The target was a Knr4/Smi1-like domain-containing protein from Blastopirellula marina. Its binding site consisted mostly of loops, with exposed backbone and polar side chains surrounding a few hydrophobic residues.

Target sequence: MRTSQSVIFFDRQKLVDLHNTVEKFGGLEPIDGENFTPMPESEVEAVEVGLGLRLPDPYRKFLLTFGACSPKEIVVYDPVLRLPSEISTSGKGNLAIFYGDESDVDDAYSIQRRIQVFSGRVPANLIPIADNGGGSQILLGISGEEAGKVYFWDLNNEPFDEEDYMEDYGMARPPEAMFENVYLIAQSFGDFLERLEVIDG

Starting minibinder, 87 residues: MKRLRRLLNALRQVEGMMIRALRYLKRGRLSPEKAVRFAELFIEAPFSDELVEELMEFFEEVLETGDEEEVREYFEELMEEYLEEAE

This is the structural model for those sequences.
Amino acid sequence: MRTSQSVIFFDRQKLVDLHNTVEKFGGLEPIDGENFTPMPESEVEAVEVGLGLRLPDPYRKFLLTFGACSPKEIVVYDPVLRLPSEISTSGKGNLAIFYGDESDVDDAYSIQRRIQVFSGRVPANLIPIADNGGGSQILLGISGEEAGKVYFWDLNNEPFDEEDYMEDYGMARPPEAMFENVYLIAQSFGDFLERLEVIDG
Amino acid sequence: MKRLRRLLNALRQVEGMMIRALRYLKRGRLSPEKAVRFAELFIEAPFSDELVEELMEFFEEVLETGDEEEVREYFEELMEEYLEEAE
């Protein structure tokens, strides 16, 4: 039978590691108001029920700790593979808003709402978890080979929908076209947070 | 019309970035100097060098006023110009 001491050590160490990582990129702040609004376990579970699967543990802990939030500073990330020069001259990306619960903020910051808005626009096994400040998305893999990995979804190069694709190319849109504007940026959510840094900072 | 759609999408993203930067500035969480450096990283492809210069000049001006509606009006007019040229 597991002792309560070993559970406490695990949970405390993971919380210390998360807060240390956040402090390295200058901290987080709530979207609105003075206090963070961590997602209740029941709300995280509701997201999981809707998806039919469990969220990766590092991201799940982030939601339970912070909820919808923003970096205090202007941050960039150094992706696993530099973004193409046509997208980013430095090869780095940016980040402005992490999604969370809809309870105390505009539902524009709600994970449930963002999953709904981007349904059919992003690959089915990726979900939006953050916004770059201008509408391009940070996606988290939830199943398949992409599970646990983090991606940048480039709004500027969003593939045409089925109708427009047929008009422009004269053929049905192939399934792989949904990945044309999707770039691997981290191997896990924890890895993604470690890649954040304050600009010039 | 693929090029035009891509350009208009990119302009809407820049509009969003500018409005967000102004809100951070008002809250004291961003200096004008950092806002300019972030914009330099954000405002690049697919824009021409001339358009990048115009966007940066406008952003520097609007950082002084903090007026979000001025940003929306600027981008509305700019996008209308591109749509009219496509006709």

Nothing was assayed, so all structures and effects on binding were model predictions. Each design was made from the incumbent, the best binder up to that point.

The L41D variant was predicted to be the stronger binder and became the incumbent. In binder helix 2, Leu41 had only grazed target Val76 and Ser90, whereas aspartate hydrogen-bonded to Ser90 and to the backbone of Thr89 and Ser90. Binder Glu44 lost some contact with this loop, but Phe42 gained packing against target Val76 and Ser88. A short hydrogen-bond acceptor apparently suited the polar loop.

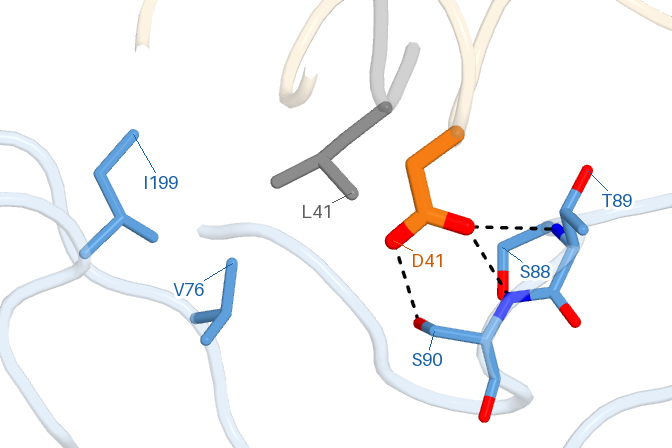
L41D beside target Val76, Thr89 and Ser90, with the old side chain gray, the new one orange and target residues blue. Only one of the repeated predictions is pictured each time, with dashes for its possible hydrogen bonds; the description keeps to bonds found in a majority of the models.

Predicted binding after N9T and R20I was sharply reduced, and both swaps were dropped. In binder helix 1, Asn9 had rested on target Leu155, while Arg20 had lain against target Ala96 and hydrogen-bonded to the Leu95 backbone. The variant could not be placed reliably, and neither swap could be blamed alone.

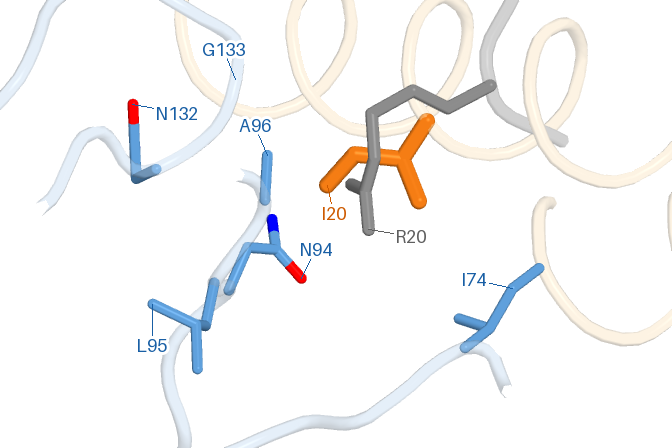
R20I near target Ile74, Leu95 and Ala96.

With Y24H, the binder was predicted to hold the target more loosely, so tyrosine stayed. Tyr24, in helix 1, had hydrogen-bonded to the backbone of target Pro71 and lain along Lys72, Glu73 and Ile74. Histidine bonded to the Lys72 backbone instead and lost the packing on that residue, suggesting that the smaller ring covered this stretch less well.

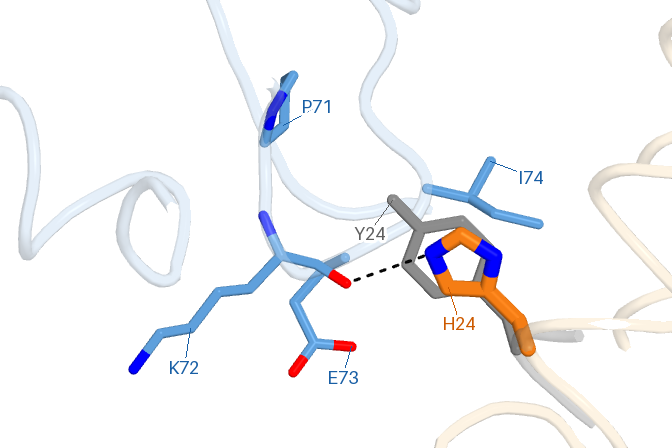
Y24H beside target Pro71, Lys72, Glu73 and Ile74.

Per the model, combining Q13F, K34H, D41H and A45N greatly lowered affinity, and the incumbent stood. Binder Gln13 had hydrogen-bonded to target Ser136 and Asn156. In helix 2, Lys34 had formed a salt bridge with target Asp200, Asp41 had held the target's Thr89 loop, and Ala45 had touched target Glu86. No dependable complex emerged, perhaps because several polar anchors were disturbed together.

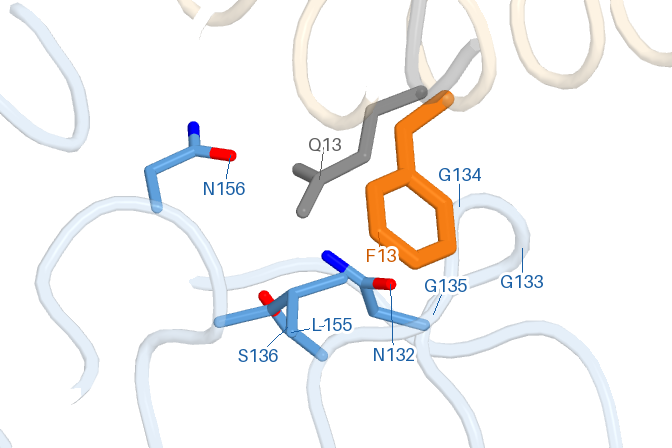
Q13F near target Gly134, Ser136 and Asn156, with the variant overlaid on the earlier design's pose.

The Q13K variant was computed to be a much weaker binder and was discarded. Gln13, in helix 1, had fitted against target Gly134 while bonding to Ser136 and Asn156. With lysine, the binding arrangement was uncertain. Lysine is longer, positive and unable to accept hydrogen bonds, any of which might have mattered.

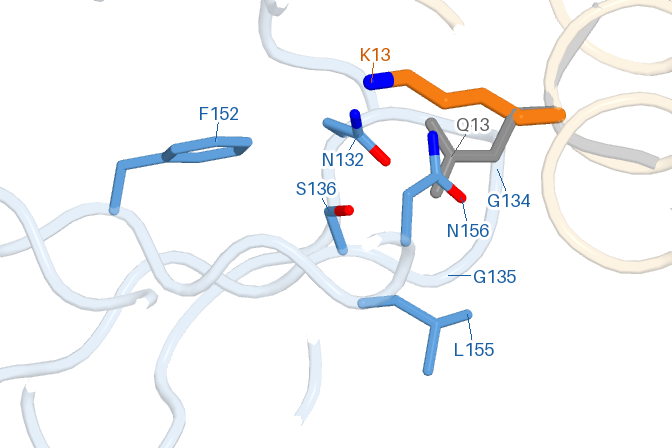
Q13K near target Asn132, Ser136 and Asn156, with the variant overlaid on the earlier design's pose.

Modelled binding after R20H was greatly improved, and the swap was carried forward. Histidine gave up arginine's hydrogen bond to the target Leu95 backbone but packed against Ile74 as well as Ala96, and binder Met17 settled onto target Asn94. A compact, flat ring may have fitted this partly hydrophobic spot better than a long, charged chain.

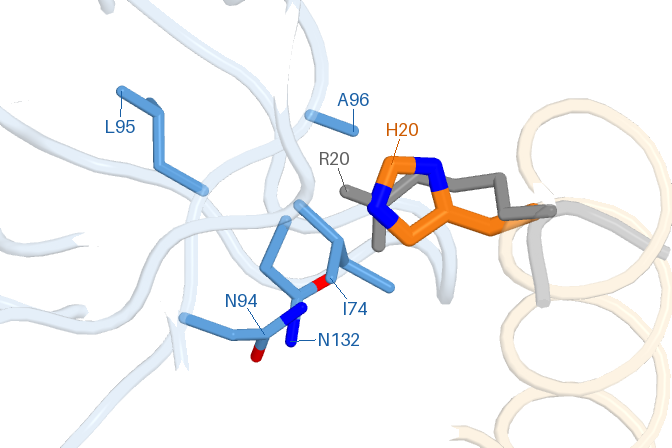
R20H among target Ile74, Asn94, Leu95 and Ala96.

Y24H, made on this new incumbent, gave much looser predicted binding and was rejected. The hydrogen bond again moved from the backbone of target Pro71 to that of Lys72. Binder Met17 and Leu30 lost their packing on target Asn94 and Ile199, respectively, and new hydrogen bonds from binder Arg5 and Asn9 evidently did not compensate.

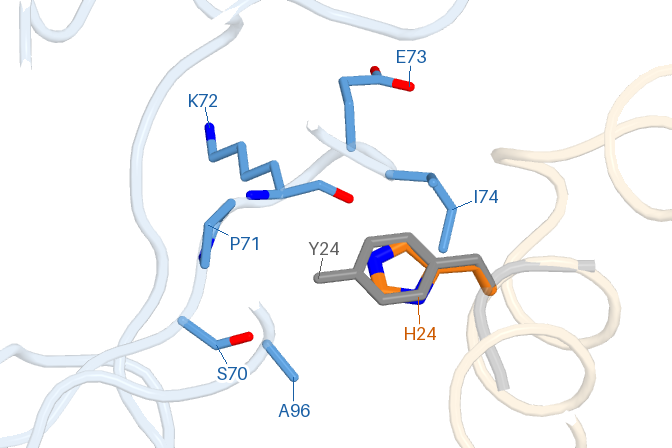
Y24H alongside target Ser70 through Ile74 and Ala96.

According to the model, K2R probably did not alter affinity, and it was not kept. Near the start of helix 1, Lys2 had touched target Phe160 and Asp164 and formed a salt bridge with Asp168. Arginine retained only the Phe160 contact, suggesting that the bridge contributed little.

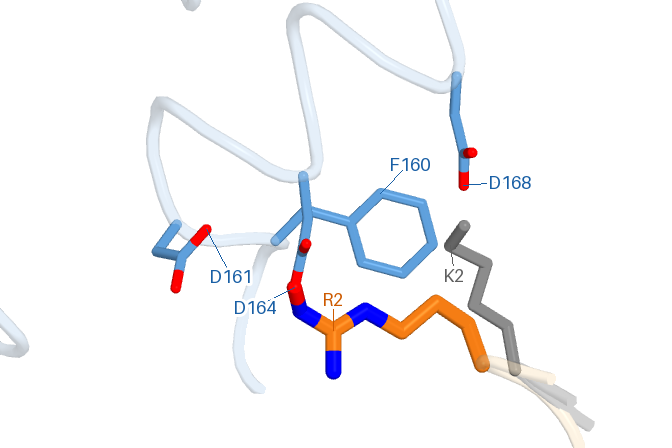
K2R near target Phe160, Asp164 and Asp168.

The design combining K2R, Q13E, M17L and L30V was predicted to be the stronger binder and became the incumbent. Glu13 kept the hydrogen bond to target Ser136 and added one to Asn132, despite the nearby negative charge of Asp154. Arg2 bonded to target Tyr169. Leu17 only skimmed target Asn94, where methionine had packed, and Val30, in the binder's loop, kept target Ile74 but lost Ile199. Glutamate's ability to accept hydrogen bonds was a plausible contributor, though no design isolated it.

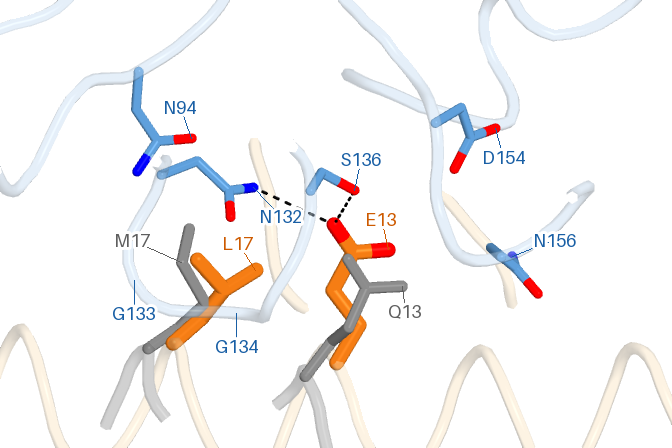
Q13E and M17L near target Asn94, Asn132, Ser136 and Asp154.

Computed binding after A21G fell steeply, so alanine was retained. Ala21, in helix 1, had just brushed target Ile74, and glycine made no lasting contact. So small a change in contacts did not explain the result, although glycine may have destabilized the helix.

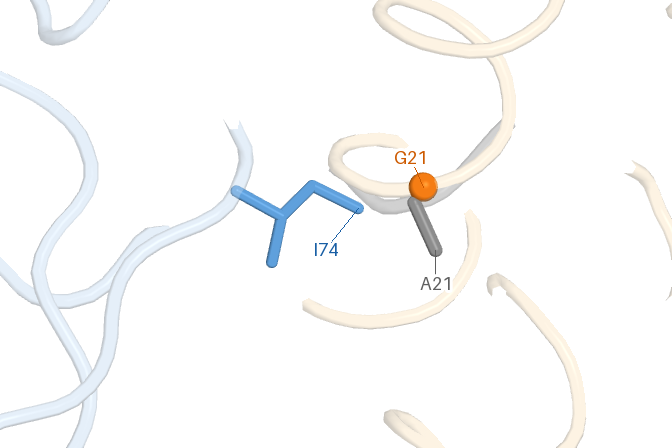
A21G beside target Ile74.

With A21T, R27H, R29E and A45S, the design was expected to bind far more loosely and was set aside. His27, in helix 1, lost arginine's salt bridge to target Glu29, and the binder's own Glu29 brought negative charge to a loop near target Glu29 and Glu73. Thr21 remained at the edge of target Ile74, while Ser45 gained hydrogen bonds to the target backbone at Ser85 and Ser88. Poorer charge matching was one possible cause.

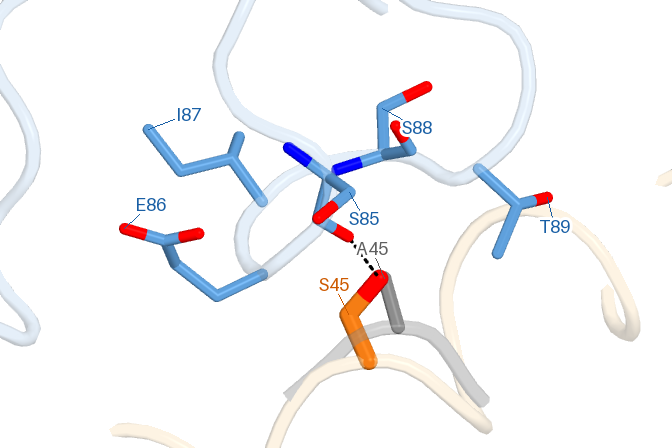
A45S against target Ser85, Glu86, Ile87 and Ser88.

Per the model, Y24H on the current incumbent greatly lowered affinity, and Tyr24 stayed. This time histidine bonded to the backbone of both target Pro71 and Lys72, yet it still lacked tyrosine's packing on Lys72. That loss was common to all three backgrounds, implying that the larger ring's coverage mattered beyond the Pro71 bond.

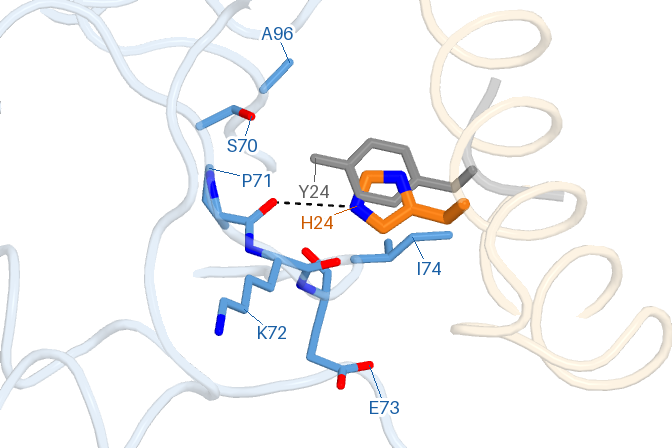
Y24H next to target Pro71, Lys72, Glu73 and Ile74.

The variant carrying R5S, H20V, R29L and F38H was modelled as a far weaker binder and was dropped. Ser5 lost arginine's contacts with target Glu158 and Phe160, and Val20 scarcely reached target Ala96. In helix 2, His38 kept target Ile74 and Ile199 but lost phenylalanine's contact with Asn94. Binder position 29 stayed peripheral. Packing thus thinned along both helices, with no single swap clearly responsible.

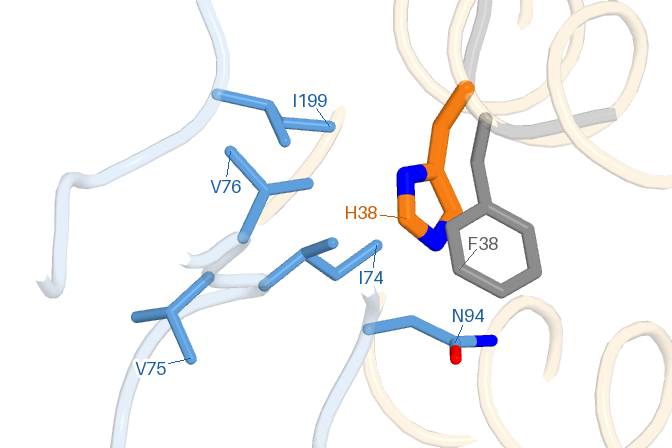
F38H among target Ile74, Val76, Asn94 and Ile199.

Predicted binding after F42E was much reduced, and the incumbent remained. Phe42, in helix 2, had spread across target Ser88, Lys92, Gly93 and Asn94, whereas glutamate offered only a hydrogen bond to Asn94. Binder Asp41 also lost its backbone-to-backbone bond with target Thr89. Although polar, this part of the loop seemed to favor a broad ring over a carboxylate.

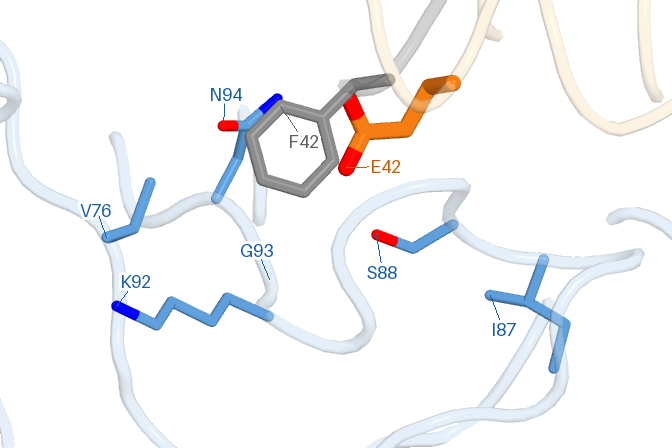
F42E beside target Ser88, Lys92, Gly93 and Asn94.

With R6K and P46K, the binder was predicted to hold the target more tightly, and both swaps were kept. Lys6, in helix 1, preserved arginine's hydrogen bond to target Asn157. Pro46 had hardly met target Glu86, whereas Lys46 bonded to the target Ile87 backbone. That bond, or removing a proline from helix 2, could have helped, but the swaps were not tested separately.

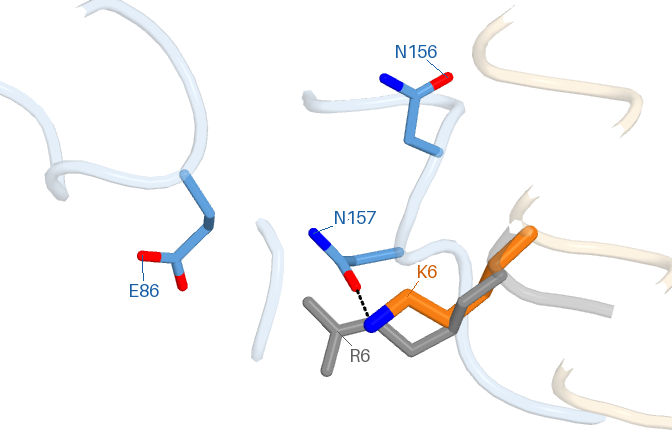
R6K near target Asn156 and Asn157.

This design was the best overall, with a confidently modelled interface and far stronger predicted binding than the start. It carried K2R, R6K, Q13E, M17L, R20H, L30V, L41D and P46K.

Final sequence: MRRLRKLLNALREVEGLMIHALRYLKRGRVSPEKAVRFAEDFIEAKFSDELVEELMEFFEEVLETGDEEEVREYFEELMEEYLEEAE

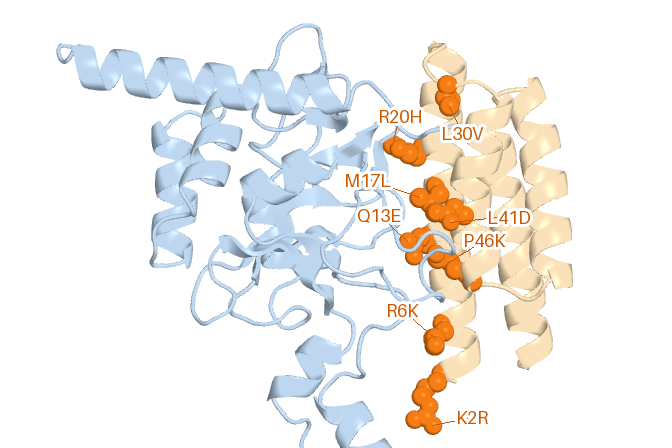
The final complex, with the target pale blue, the binder pale orange and side chains that differ from the start as orange spheres.

Overall, the predictions favored two helices that laid rings against the target and hydrogen-bonded to its loops. The best-supported binder residues were His20 on target Ala96, Tyr24 along target Pro71 to Ile74, Asp41 at target Thr89 and Ser90, and Phe42 over target Gly93 and Asn94. Position 13 suited an acceptor, glutamine or glutamate, beside target Gly134, and position 21 suited alanine. Evidence from combined swaps more tentatively favored Phe38 against target Ile74 and Ile199, Arg5 on target Phe160, Arg27 opposite target Glu29, and Lys46 at target Ile87. The predictions disfavored lysine at binder position 13, glycine at 21, histidine at 24 and glutamate at 42, and suggested that a new hydrogen bond was a poor exchange for aromatic packing.